The starting design is an 86-residue minibinder that lays one of its strands alongside a strand of the target, a DUF5615 family PIN-like protein from Actinomycetota. Side chains from the binder's sheet also reach a neighboring helical surface.

Target sequence: MNFLVDECLSPTIAAVLRNAGHDAVHVSVLGMAGQSDDAVMAAARVRNCVVVSADTDFGELLARTNAPLPSVVLYRGREVAPTVLAELLLANLDQFDQALEHGAIVVILDDRIRVRALPLGTDREQG

Starting design: QRFVRELRVGDEVIRMAPADPNDPNSDIYYASHRRRPPGSDEIVYNVYRLSRENFERLLRFFAARGASPEELRRAIREFERYLRSL

Computed backbone of the complex, before any changes:
């Protein structure tokens, strides 16, 4: 699976995902440090990437634009080490990887993971 | 992967996986169960990060939700079998 790790998260997350066999890159590797959330989302669509972030603005952007892609993994739990964040995603990824491939927002909390299909608006939006 | 197993505890299905999917001999495991809240288009996975020795915390949760002693004993046996199969 292809991941684009946002600036608010450590590049270590991308490294752990790559070591697990995924195509993961941090936005800094693409020269995108300081770019808007809209720019990150556009790059993810072009690259067929799932955006990985802790910035709630990505969820709001998906809701506002009613977009079917890119998928987003959003960390909303308490602060933990980047390796623990990557571990948590990898250990549970098989439960929602198909949802991420088809368009979903996945919110990772301390004790739960919430999965919702995109678009977030009405259920009749075309992709 | 092959290190993923589903266990039944009462009416609940528990997914078990090593915390590191590339190292099934890790001391740390994720247990989770899937829920679809009524009236929601959202799927929720309740997730428990467990040590190899600390499965009882999850079982106490299901006992409080009405799992029978027989169901809990069966889950313990299945969890032990899962660990030996890794």
């Amino acid at each position: 699976m292809n991941f684009l790790v946002d600036e608010c998260l450590s590049p270590t997350i991308a490294a752990v995902l790559r070591n697990a066999g995924h195509d993961a890159v941090h936005v800094s590797v693409l020269g995108m440090a300081g770019q808007s959330d809209d720019a990150v989302m556009a790059a993810a669509r072009v690259r067929n990437c799932v955006v990985v972030s802790a910035d709630t603005d990505f969820g709001e952007l998906l809701a506002r634009t009613n977009a079917p892609l890119p998928s987003v993994v959003l960390y909303r739990g308490r602060e933990v080490a980047p390796t623990v964040l990557a571990e948590l995603l990898l250990a549970n990824l098989d439960q929602f990887d198909q949802a991420l491939e088809h368009g979903a927002i996945v919110v990772i909390l301390d004790d739960r993971i919430r999965v919702r299909a995109l678009p977030l608006g009405t259920d009749r939006e075309q992709g | 992967q092959r290190f993923v197993r589903e266990l039944r505890v009462g009416d609940e299905v528990i997914r078990m996986a090593p915390a590191d999917p590339n190292d099934p001999n890790s001391d740390i495991y994720y247990a989770s169960h899937r829920r679809r809240p009524p009236g929601s288009d959202e799927i929720v996975y309740n997730v428990y990060r467990l040590s190899r020795e600390n499965f009882e915390r999850l079982l106490r949760f299901f006992a409080a939700r009405g799992a029978s002693p027989e169901e809990l004993r069966r889950a313990i046996r299945e969890f032990e079998r899962y660990l030996r199969s890794l």

Binder Ile43, Tyr45 and Val47 pair with the backbone of target Val115, Ile113 and Asp111, while binder Arg15, Tyr30 and Ser32 meet the target between Glu87 and Gln95. All structures and binding effects here are predictions, not experimental results. Each variant alters the working design, the best binder so far.

## Ala19 to Tyr

Can Tyr replace Ala19, a loop residue resting against target Glu87? Predicted affinity falls sharply. The binder cannot be placed reliably, perhaps because the ring needs more room than this spot offers.

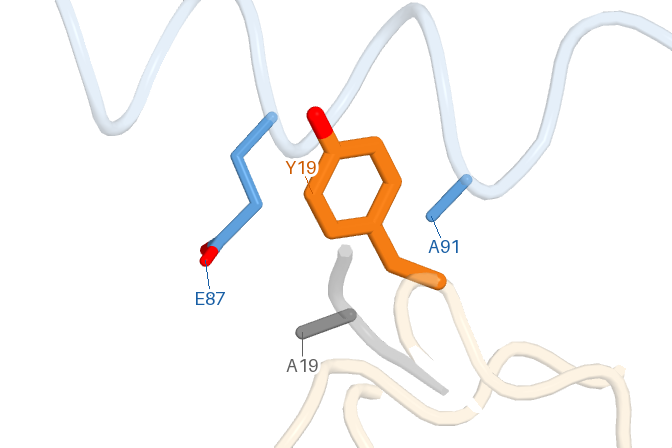
Ala19 to Tyr, overlaid on the earlier pose, with the old side chain gray, the new one orange, and target Glu87 and Ala91 blue. Here and below, any dashes link polar atoms that lie close in one sampled model; the description keeps to bonds found in a majority of the models.

## Asn25 to Asp

What if Asn25, a loop residue with no lasting target contact, becomes Asp? The variant is superior by the score and becomes the working design. Asp25 makes no lasting contact either, so the benefit may come indirectly, through charge or loop shape.

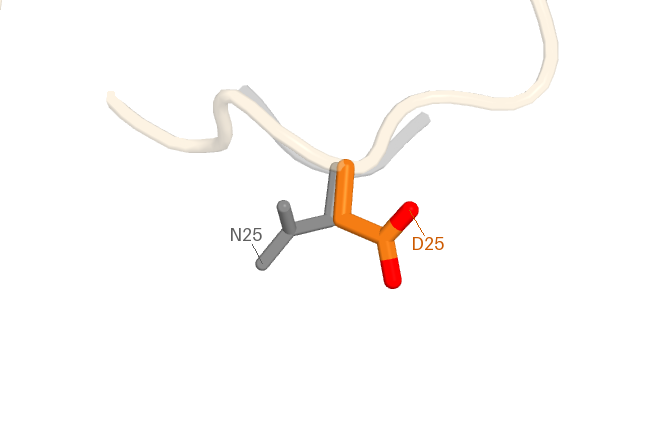
Asn25 to Asp, with no target residue nearby.

## Ile43 to Glu

Does Glu suit the place of Ile43, whose backbone hydrogen-bonds to target Val115? It is computed to be strongly unfavorable. The backbone bond survives, so the cost may lie in adding negative charge beside binder Asp41 and Glu42.

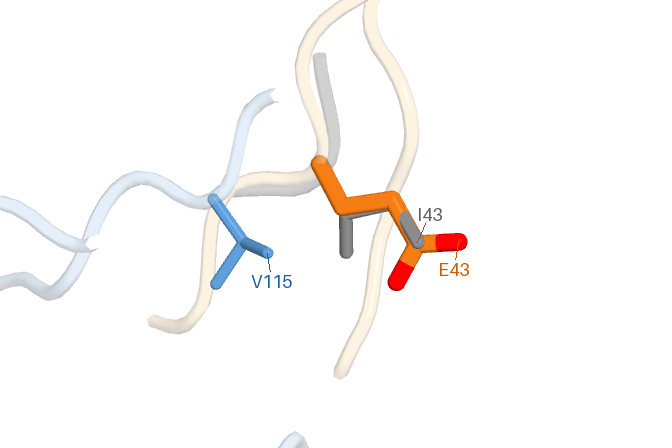
Ile43 to Glu, with target Val115.

## Tyr82 to Arg

What does Arg do in place of Tyr82, a helix residue off the interface? The score is essentially level, and Tyr stays. Arg does not engage the target either.

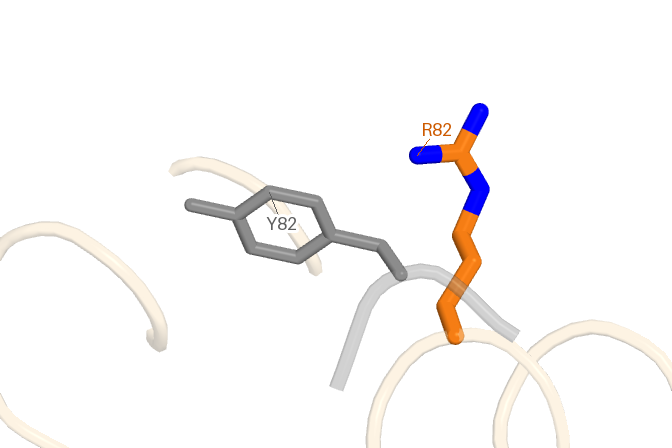
Tyr82 to Arg, with no target residue nearby.

## Arg15 to Asp

Strand residue Arg15 forms a salt bridge with target Asp94, hydrogen-bonds to the target's Ala91 backbone and touches its Gln95. What if it becomes Asp? The variant underperforms badly in silico. Asp15 still touches Gln95 but probably repels Asp94, and binder Ala19 and Tyr30 lose hold of target Glu87.

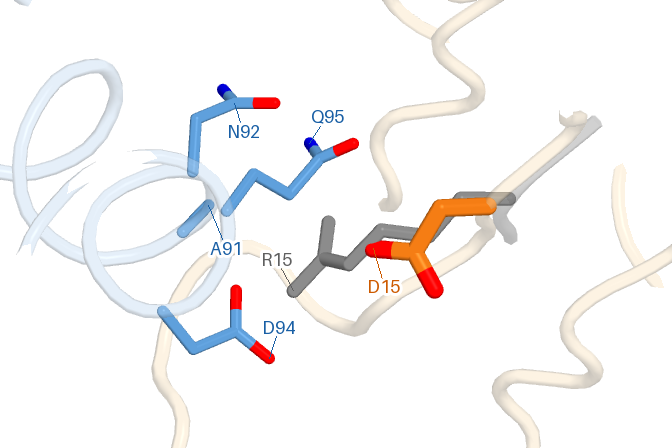
Arg15 to Asp, with target Ala91, Asp94 and Gln95.

## Val47 to Asp

Can Asp stand in for Val47, which pairs with the backbone of target Asp111 and leans on target Ile113? Predicted affinity falls steeply, and no dependable binding arrangement emerges. A charge against this nonpolar surface is probably costly, and Asp is also a poor strand former.

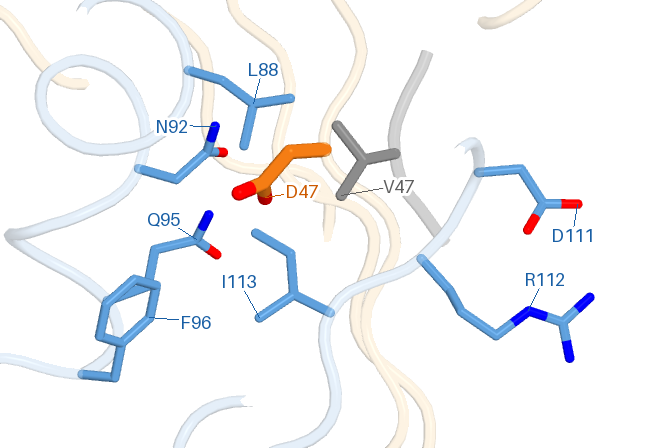
Val47 to Asp, overlaid on the earlier pose, with target Leu88, Asp111 and Ile113.

## Arg15 to Gln

How does neutral Gln fare in place of Arg15, against target Ala91, Asp94 and Gln95? It is inferior by the score. Gln reaches all three, but the salt bridge becomes a hydrogen bond, probably a weaker link. Binder Tyr30 and Arg49 also lose their polar bonds to target Glu87.

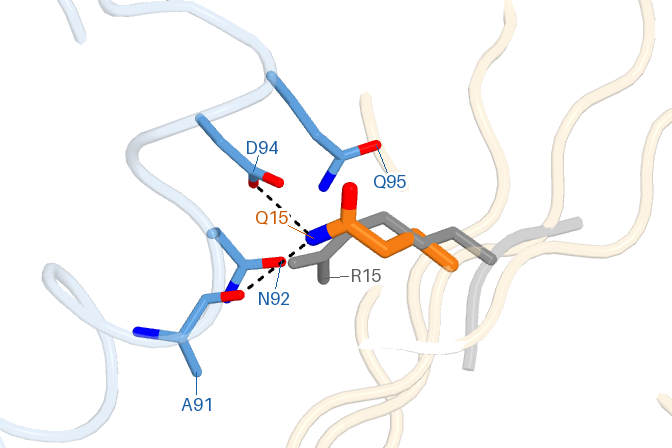
Arg15 to Gln, with target Ala91, Asp94 and Gln95.

## Tyr30 to Arg

Strand residue Tyr30 covers target Glu87, Leu88 and Ala91, hydrogen-bonding to the first. What happens with Arg there? The replacement is computed to be highly unfavorable, and the binder's placement becomes uncertain. Arg could complement Glu87 in charge, but likely cannot supply the ring's broad nonpolar face.

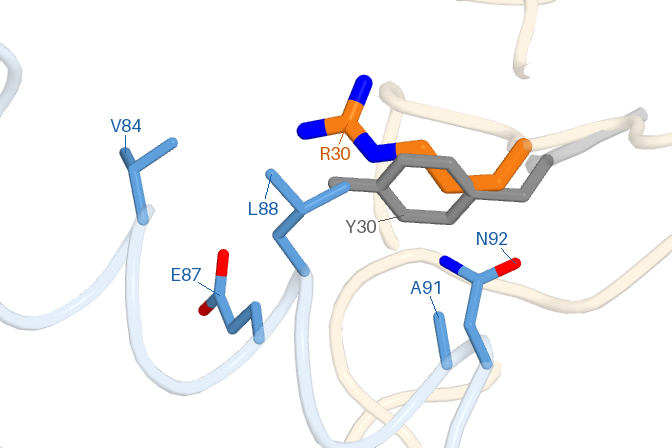
Tyr30 to Arg, with target Glu87, Leu88 and Ala91.

## Tyr45 to Phe

Tyr45, on the pairing strand, nestles against target Gln95, Ile113 and Val115 and hydrogen-bonds to the Gln95 backbone. Can Phe take its place? Predicted affinity falls a long way. Phe preserves the packing and strand pairing, which points to the missing hydroxyl bond as the cause. Binder Ala19 also slips off target Glu87.

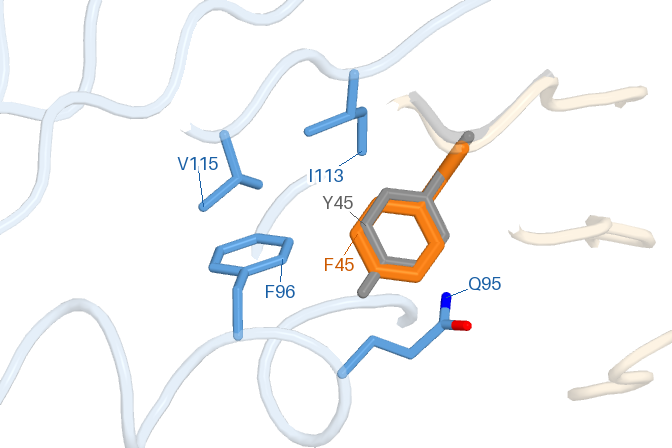
Tyr45 to Phe, with target Gln95, Ile113 and Val115.

## Val13 to Gly

What follows when Val13, a strand residue without a regular target partner, becomes Gly? The variant outperforms the working design in silico and is carried forward. Gly13 has no partner either, but binder Val47 now rests on target Asp111, while binder Ala19 leaves target Glu87. A small resettling of the sheet may be responsible.

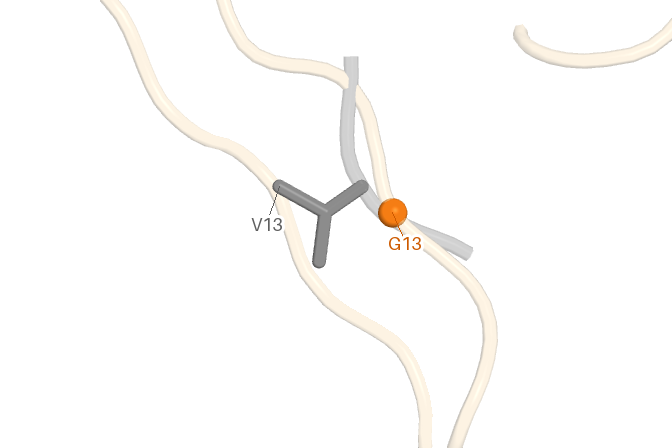
Val13 to Gly, with no target residue nearby.

## Tyr82 to Arg, with Gly13

With Gly13 present, how does Arg fare in place of the noncontacting Tyr82? Predicted affinity rises, and Arg82 joins the working design. It stays off the interface, although binder Ala19 returns to target Glu87. The same replacement was neutral earlier, so its effect seems indirect and dependent on context.

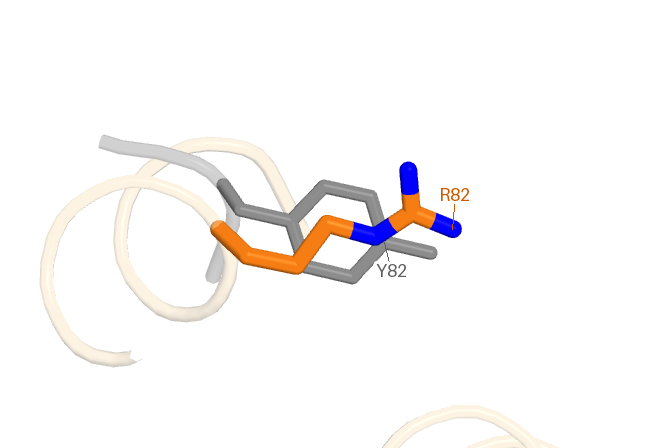
Tyr82 to Arg, with no target residue in view.

## Ala17 to Gly

Does it matter if Ala17, a strand residue grazing target Ala91, becomes Gly? The score hardly moves, and Ala stays. That light contact disappears, along with binder Arg15's bond to Ala91 and binder Ala19's contact with target Glu87, suggesting that these are dispensable here.

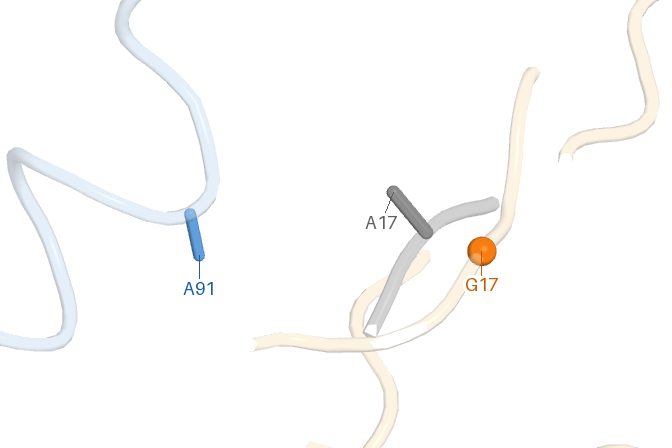
Ala17 to Gly, with target Ala91.

## Arg15 to Thr

Can Thr take over from Arg15 at target Ala91, Asp94 and Gln95? The variant is far inferior by the score. Thr hydrogen-bonds only to Gln95, apparently too short to reach the others. New contacts from binder Phe3 to target Gln95 and binder Tyr45 to target Phe96 do not compensate.

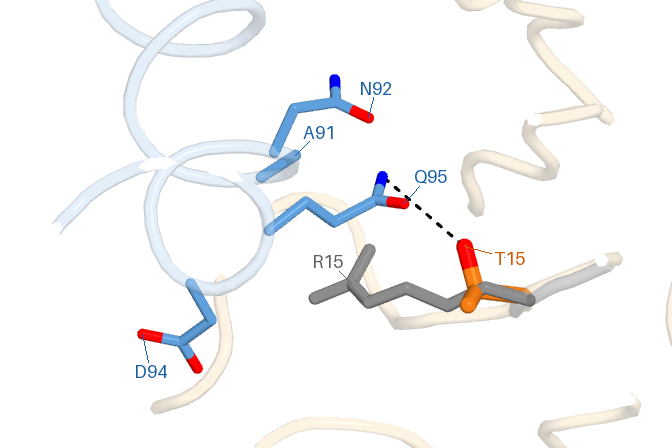
Arg15 to Thr, with target Ala91, Asp94 and Gln95.

## Ile43 to Thr

What about Thr for Ile43, the backbone partner of target Val115? Predicted affinity is about unchanged, and Ile stays. The backbone bond persists. Unlike Glu, Thr is uncharged and shares Ile's strand-friendly branching, which may explain the tolerance.

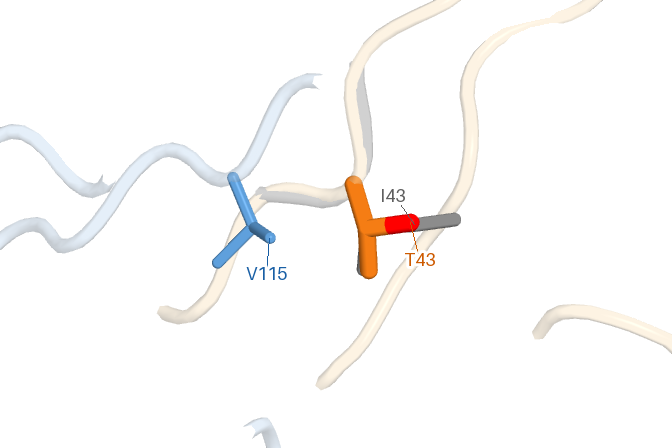
Ile43 to Thr, with target Val115.

## Arg15 to Gln, with Gly13 and Arg82

Arg15 still meets target Ala91, Asp94 and Gln95, so how does Gln do in this background? It again underperforms in silico. Gln touches Gln95 and hydrogen-bonds to Asp94, but now misses Ala91. The lost salt bridge, common to every replacement here, is the likely cost.

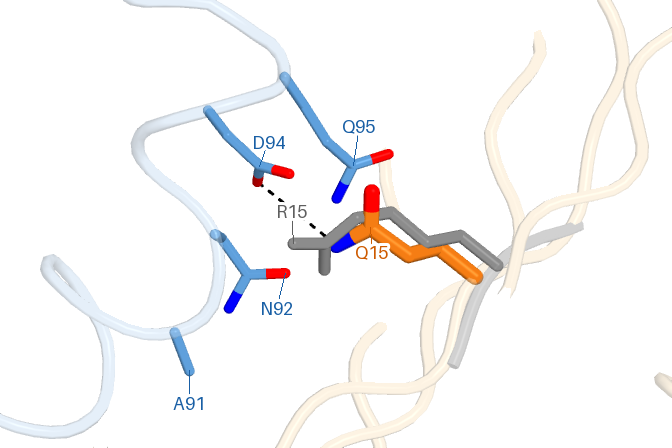
Arg15 to Gln, with target Ala91, Asp94 and Gln95.

## Ser32 to His

What if Ser32, a strand residue hydrogen-bonded to target Gln95, becomes His? Predicted affinity falls greatly. His bonds to target Asn92 and lies against Gln95, but binder Arg15 and Tyr30 lose their hydrogen bonds to target Ala91 and Glu87, and binder Ala19 loses contact. The bulkier ring may wedge the surfaces apart.

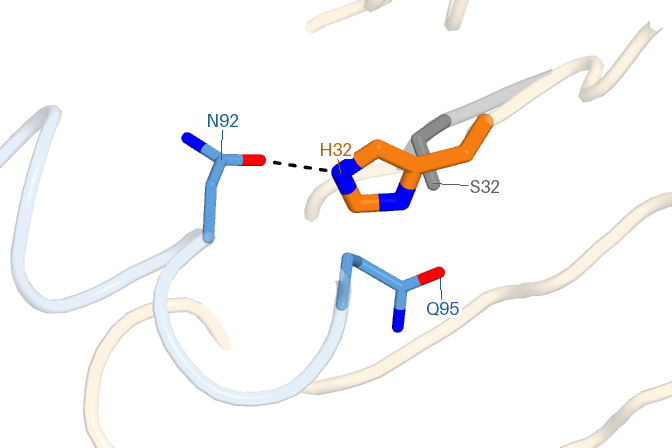
Ser32 to His, with target Asn92 and Gln95.

## Val4 to Arg

Loop residue Val4 only brushes target Asp94, so what does Arg do there? The replacement is computed to be about neutral and is not kept. Arg4 forms a salt bridge with Asp94, which may add little because binder Arg15 already pairs with that charge.

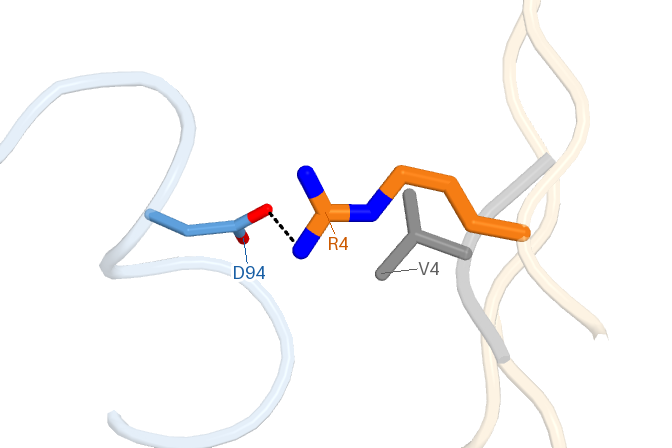
Val4 to Arg, with target Asp94.

## Glu42 to Gln

Loop residue Glu42 touches target Arg114 and Arg116, forming a salt bridge with the former. How does Gln compare? The two are about even by the score, and Glu stays. Gln retains only the Arg116 contact, suggesting that this salt bridge contributes little.

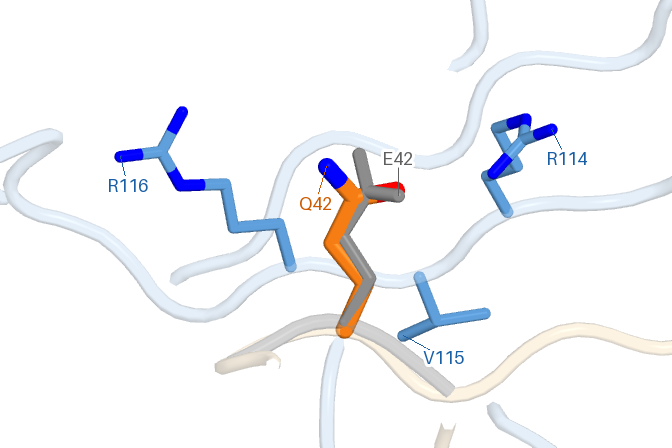
Glu42 to Gln, with target Arg114 and Arg116.

## Val4 to Leu

What happens when Val4, in glancing contact with target Asp94, becomes Leu? Predicted affinity holds roughly steady, and Val stays. Leu finds no lasting partner, and binder Asp41 loses its salt bridge to target Arg116, apparently at little cost.

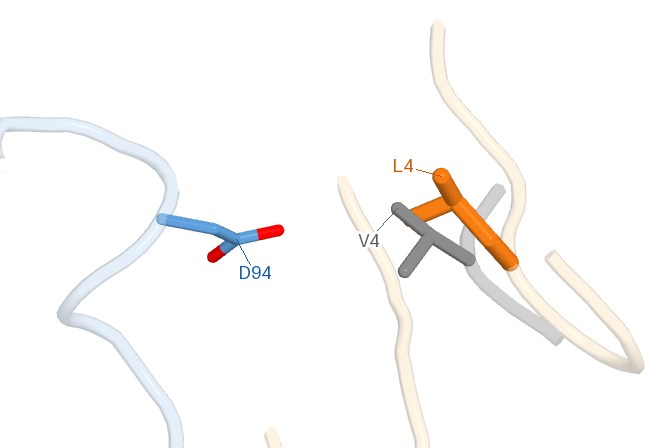
Val4 to Leu, with target Asp94.

## The resulting design

The best design combines Asn25 to Asp, Val13 to Gly and Tyr82 to Arg. It is far superior to the start by the score, with a confidently predicted interface. None of these residues consistently touches the target, so direct contacts do not explain the gains.

Final design: QRFVRELRVGDEGIRMAPADPNDPDSDIYYASHRRRPPGSDEIVYNVYRLSRENFERLLRFFAARGASPEELRRAIREFERRLRSL

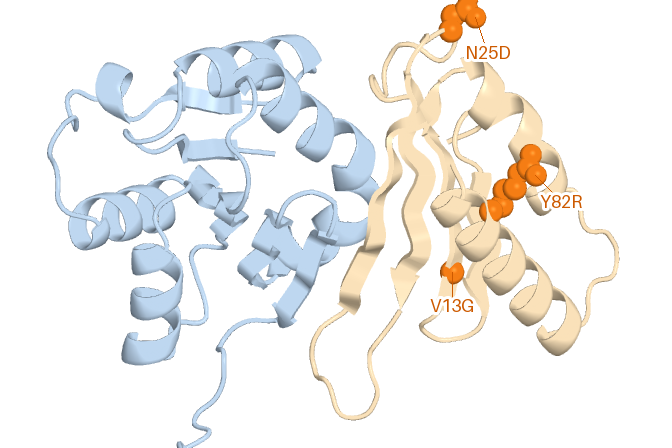
The final complex, with the target pale blue, the binder pale orange, and side chains that differ from the start as orange spheres.

## What this target wants

The predictions favor a binder strand paired with the target's Asp111 to Val115. On that strand, they prefer an uncharged, branched residue at 43, Tyr with its hydroxyl at 45, and nonpolar Val over Asp at 47. Against the helical surface, they favor binder Arg15 for target Asp94, the binder's Tyr30 ring across target Glu87, Leu88 and Ala91, and small side chains at binder positions 19 and 32.

They disfavor acidic residues at binder positions 15, 43 and 47, bulky rings at 19 and 32, and Arg at 30. Salt bridges from binder loop positions 4, 41 and 42 appear to matter little. With the central contacts preserved, the predicted gains come from positions outside the interface.